User: How does this starting nanobody sit on its target, an ATPase from Armatimonadota?

Target: MEIKIHEIIVELDINQTQQNVWDAMLNRLPEWWPADFVGFPGKGKVKFEPVAGGRLYKETEEGGQLMWGNVVGIYPGEAIEISSIVTPAFGGPSLNFIRMALLGETGGVTKFRLSNTVMGHMSAEGEGSVTEGWQYLFGGLKTYCEAN

Nanobody: QVQLVESGGGLVQAGGSLRLSCAVSGRTGGIQAVGWFRQAPGKEREFVATIRWTSGDTLYADSVKGRFTISRDTAKNMVFLQMNSLKIEDTALYYCAVLPFGLYVDRTKESDYQYWGQGTQVTVSS

Expert: It leans mostly on CDR3, with residues numbered sequentially along each chain rather than by an antibody scheme. In that loop, F101 rests against the target's helical E132 and Y136, L103 against F37 and W134, and Q114 against G39. Y104 lies on the target's V86, N96 and V130, and R107 forms a salt bridge with E125. From CDR1, Q32 hydrogen-bonds to the backbone of target S129, while R52 in CDR2 pairs with the acidic E125 and E132.

All structures and binding changes here are computed predictions, not experimental observations. Each mutant is compared with the parent, the best design up to that point.

User: What do G30A and L103R do together?

Expert: The mutant scores above the start and becomes the parent. Where L103 lay against the target's F37 and W134, R103 reaches the strands, resting on W68 and V86 and hydrogen-bonding to S84 and the W68 backbone. Arginine's long stem and polar tip plausibly suit this mixed surface. Position 30 in CDR1 only grazes target Y136 either way, though the two mutations are not separated.

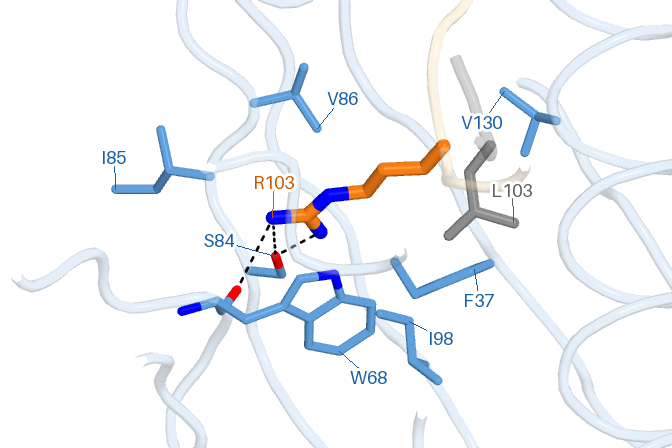
L103R near target W68, S84 and V86, with the old side chain gray, the new one orange and target residues blue. In every panel, a dashed line is a polar contact in that particular model; the text follows the consensus of the predictions, so the two can differ.

User: What about Q32P in CDR1?

Expert: Predicted affinity decreases sharply, and the model cannot settle on a binding mode. In the parent, Q32 lies against target E132 and hydrogen-bonds to it and to the S129 backbone. Proline cannot make those side-chain bonds and may also distort the loop.

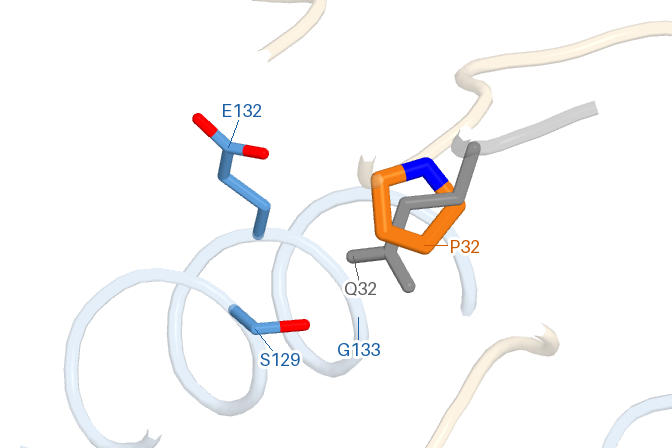
Q32P beside target S129, E132 and G133.

User: And R27D with R103K?

Expert: The pair ranks far lower, with no reliable placement on the target. R27 in CDR1 only brushed target Y136, whereas R103 bonded to S84 and W68. Lysine keeps the charge but lacks arginine's flat, branched tip. That may matter, although the charge reversal at 27 could also be responsible.

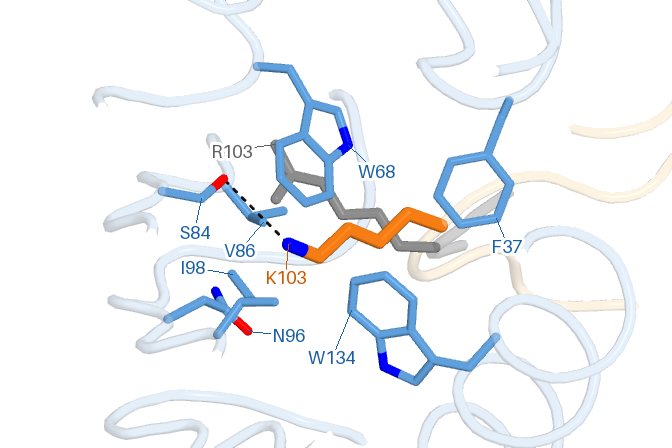
R103K among target W68, S84 and V86.

User: How does A30V with Y115W fare?

Expert: It scores below the parent. V30 makes only glancing contact with the target's D36 and Y136. In CDR3, Y115 hydrogen-bonded to D36, while W115 merely rests against it. Losing a hydroxyl suited to that carboxylate is a plausible cost, but valine's share is unknown.

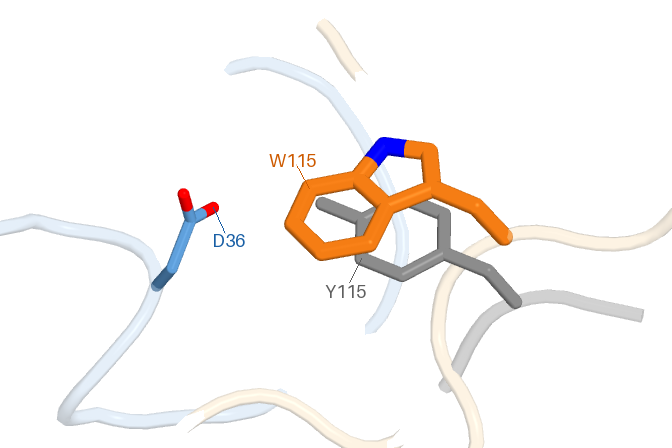
Y115W next to target D36.

User: What happens with R103G?

Expert: This is expected to reduce affinity greatly, and the complex becomes uncertain. Glycine has no side chain to cover target W68 and V86 or bond to S84. Since it is the only mutation, it suggests that filling this site matters.

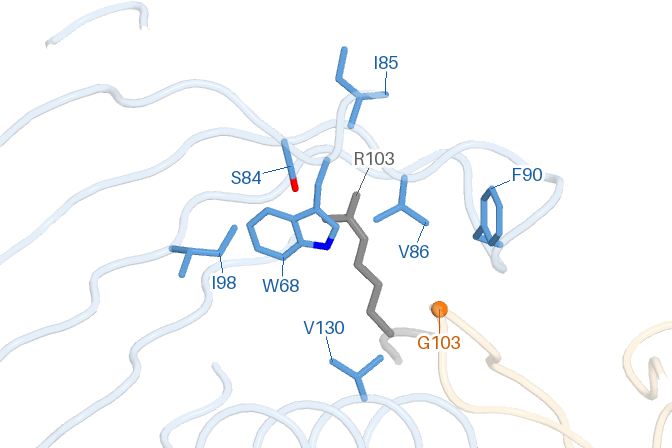
R103G facing target W68, S84 and V86.

User: What about V105D in CDR3?

Expert: It ranks far below the parent, with no dependable docking. V105 only skimmed the target's G126, S129 and V130, so little packing is at stake. More likely, a carboxylate is unwelcome beside a largely nonpolar patch on a helix that already carries acidic residues.

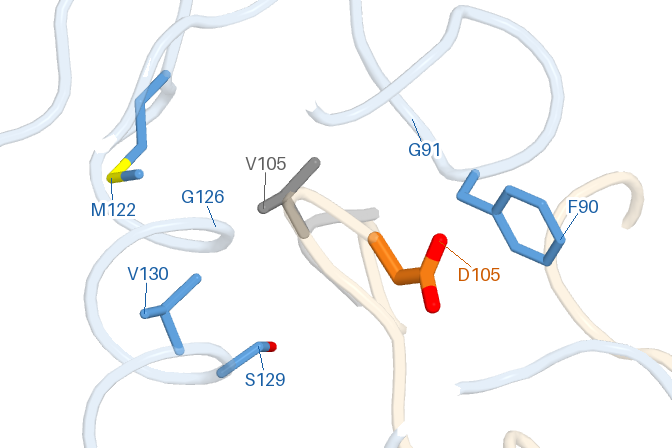
V105D near target G126, S129 and V130.

User: And F101N?

Expert: Predicted affinity decreases steeply, and no convincing arrangement emerges. F101 spread its ring across target E132 and Y136, a surface that small, polar asparagine probably cannot cover.

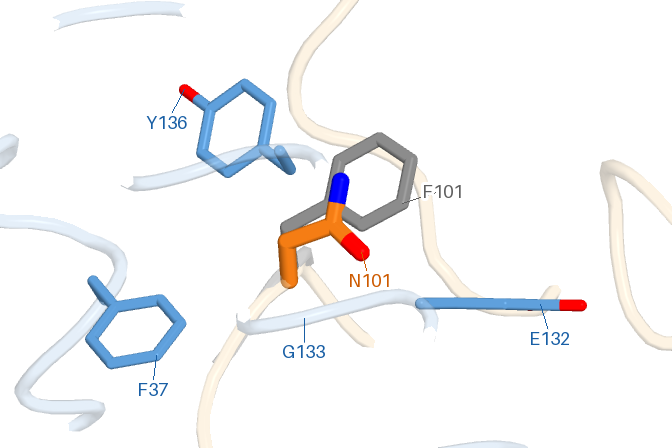
F101N beside target E132, G133 and Y136.

User: How does V105Y compare?

Expert: It scores about level with the parent, which stays. Unlike the lightly engaged valine, Y105 nestles against target V86, G91, G92, M122 and V130, and hydrogen-bonds to S94, N96 and the F90 backbone. The nanobody's T54 gains a bond to E132, but R103 loses its bond to the W68 backbone. A ring evidently fits, yet more contacts need not bring a predicted gain.

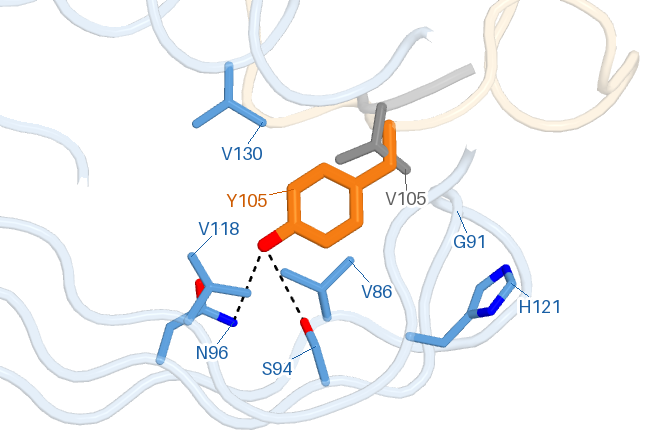
V105Y among target V86, G91, S94, N96 and V130.

User: What do P100E and V105M do?

Expert: Together they are expected to reduce affinity. P100 in CDR3 rested against target D36, and glutamate puts a like charge there. M105 gains a backbone hydrogen bond with S129, but the nanobody's S111, Q114 and Y115 lose their contacts with A89, G39 and D36, respectively. Repulsion may shift the loop, though methionine's role is not isolated.

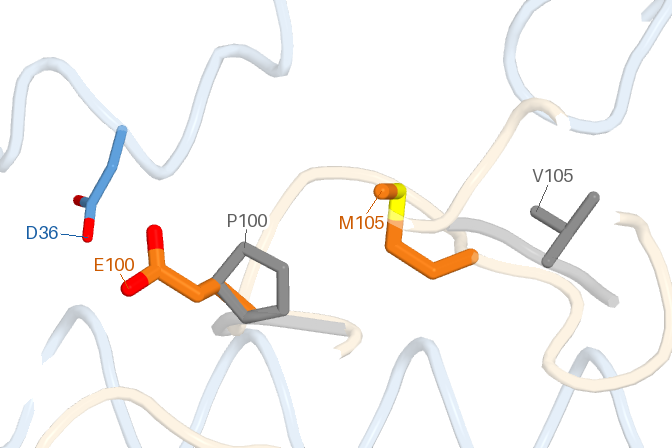
P100E and V105M, with target D36 and the old binder laid onto the new pose.

User: And V105P?

Expert: This mutant ranks higher and becomes the parent. Proline trades valine's faint helix contacts for packing against G91 in a target loop, while R103 loses its contact with V86 and its bond to the W68 backbone. The contacts hardly explain the gain; proline may hold CDR3 in a favorable shape.

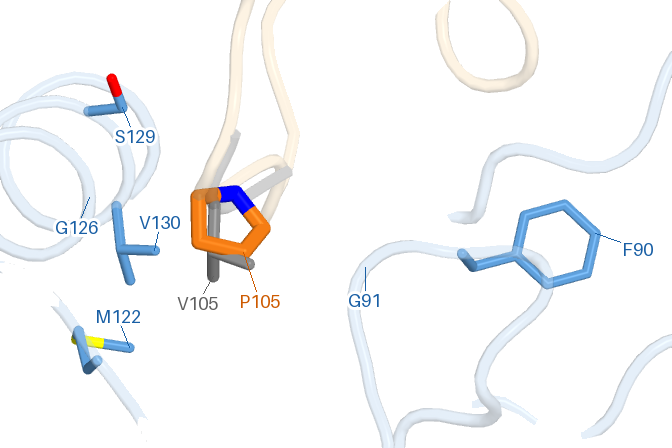
V105P near target F90, G91 and V130.

User: What about P105D with S111D?

Expert: The mutant scores far below the parent, and its position on the target is unresolved. P105 lay against target G91, and S111, also in CDR3, grazed A89. Both mutations bring negative charge toward a nonpolar loop. Aspartate at 105 was already damaging alone, so this says little about 111.

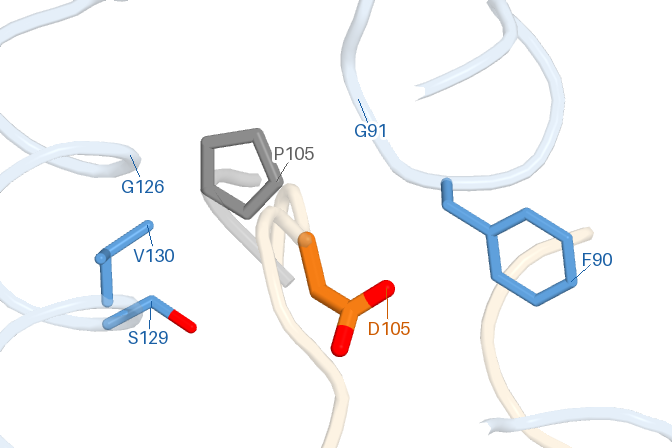
P105D near target F90, G91 and V130.

User: What does Y113H do?

Expert: Predicted affinity decreases markedly. Neither residue at this CDR3 position keeps steady contact with the target. Elsewhere, the nanobody's R103 and Y104 gain contact with V86, but L59 leaves E125, P100 leaves D36 and P105 leaves G91. The effect seems indirect, perhaps because tyrosine supports the loop's fold.

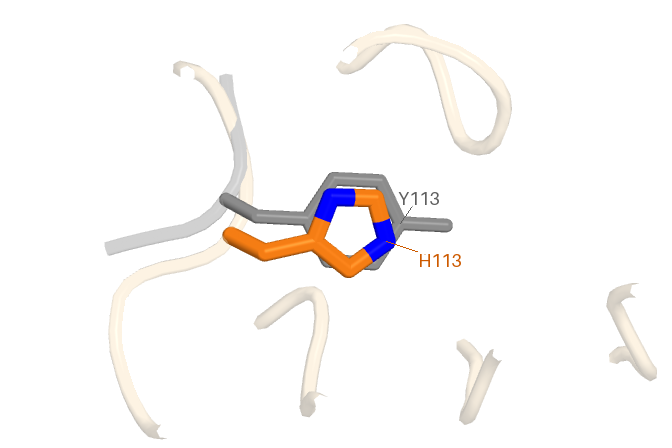
Y113H, with no target residue close enough to be drawn.

User: And F101K?

Expert: It ranks much lower. Lysine still touches target Y136 and replaces the ring's packing against E132 with a salt bridge. That looks attractive, but an exposed ion pair apparently cannot substitute for a broad aromatic face, in keeping with the asparagine result.

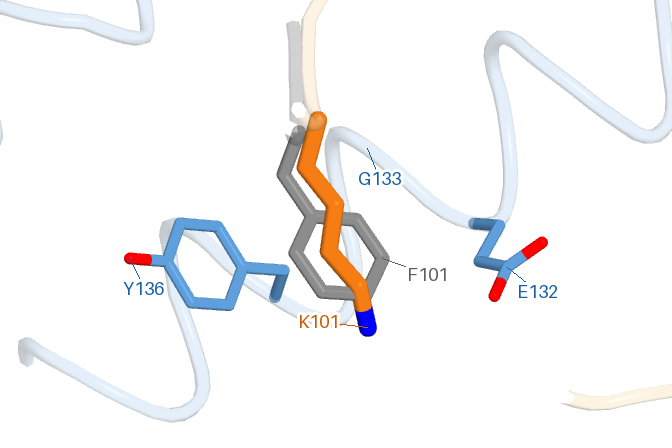
F101K beside target E132, G133 and Y136.

User: How does S111N fare?

Expert: It is expected to enhance affinity, and it carries forward into the parent. Serine only brushed target A89, whereas asparagine settles against both A89 and F90. The somewhat larger, neutral side chain probably fills the gap to this loop better.

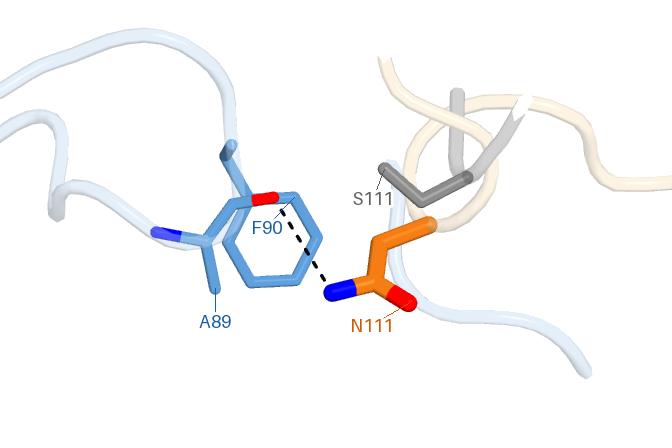
S111N against target A89 and F90.

User: What about Q32L with F101W?

Expert: The pair scores far below the parent, and the model finds no trustworthy fit. Leucine cannot reproduce Q32's hydrogen bonds to target S129 and E132, while tryptophan may be too bulky where F101 met E132 and Y136. Either could account for the drop.

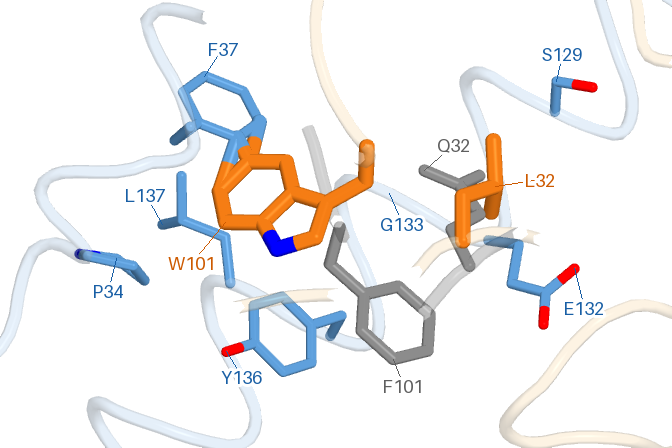
Q32L and F101W near target S129, E132 and Y136.

User: And R52K with R107P?

Expert: Predicted affinity increases, making this the new parent. K52 keeps arginine's salt bridge with target E132, while P107 rests against E125 in place of R107's salt bridge. Nearby, the nanobody's P105 leaves G91 and forms a backbone-to-backbone hydrogen bond with target S123, which D106 now also contacts. T54 loses a bond to E132. The added proline may reshape CDR3 usefully, but neither mutation can be credited alone.

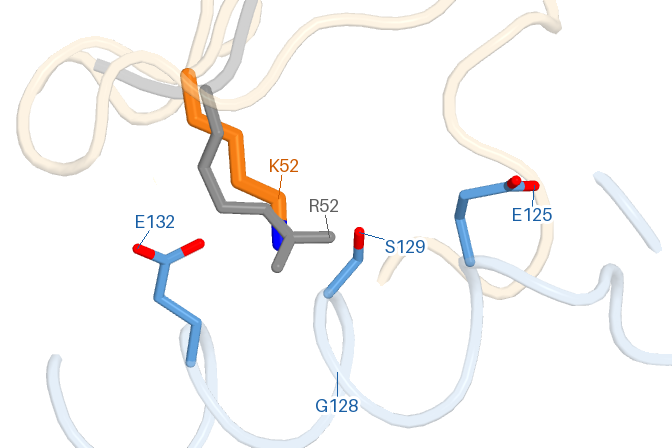
R52K near target E125, S129 and E132.

User: What do F101Y and D106A do?

Expert: This mutant ranks lower than the parent. Y101 keeps the contacts with target E132 and Y136, but A106 only skims G91, where D106 lay against G91 and S123. The nanobody's P105 returns to G91 and loses its backbone bond with S123. K52 gains a bond to S129, while Q32 loses packing with E132 and R103 with V130. Trimming 106 may loosen the loop, though the added hydroxyl could also contribute.

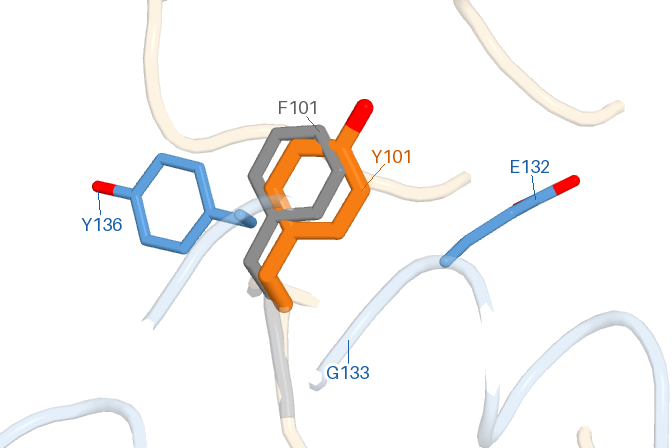
F101Y beside target E132, G133 and Y136.

User: Which design comes out best overall?

Expert: The one carrying G30A, R52K, L103R, V105P, R107P and S111N. It scores far above the start, and its interface is predicted with confidence.

Final sequence: QVQLVESGGGLVQAGGSLRLSCAVSGRTGAIQAVGWFRQAPGKEREFVATIKWTSGDTLYADSVKGRFTISRDTAKNMVFLQMNSLKIEDTALYYCAVLPFGRYPDPTKENDYQYWGQGTQVTVSS

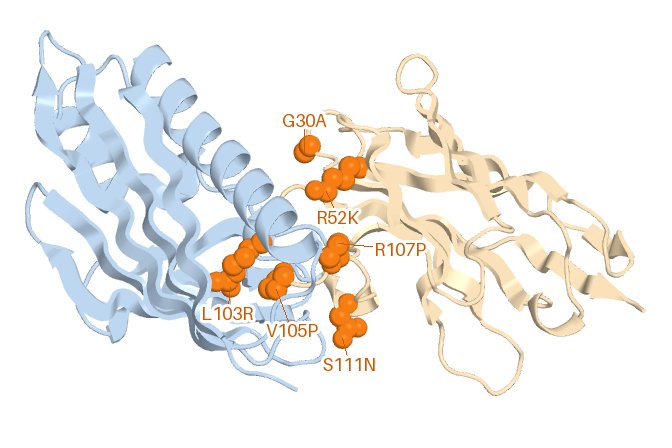
The whole final complex, with the target pale blue, the binder pale orange and side chains that differ from the start as orange spheres.

User: So what does this target want from a binder?

Expert: The predictions favor a firm hold on the helix around the target's E132. That means a phenylalanine at binder position 101 across E132 and Y136, a hydrogen-bonding glutamine at 32, and a positive charge at 52. At 103 they favor a long side chain with a polar tip: in the final design, arginine lies among target F37, W68, V130 and W134 and bonds to S84.

They also favor a CDR3 that follows the target's loops closely. The binder's P105 and D106 meet S123, P107 joins L59 against E125, and N111, K109 and D112 gather around F90. At target D36, the favored arrangement has P100 alongside and hydrogen bonds from Q114 and Y115. Y113 appears worth keeping even without steady contact.

The changes to avoid are aspartate at 105, proline at 32, glycine at 103, histidine at 113 and a polar, nonaromatic residue at 101. Negative charge beside target D36 is probably unwise too. Extra contacts or a new salt bridge do not guarantee a predicted gain, and whether any of these designs really binds remains unknown.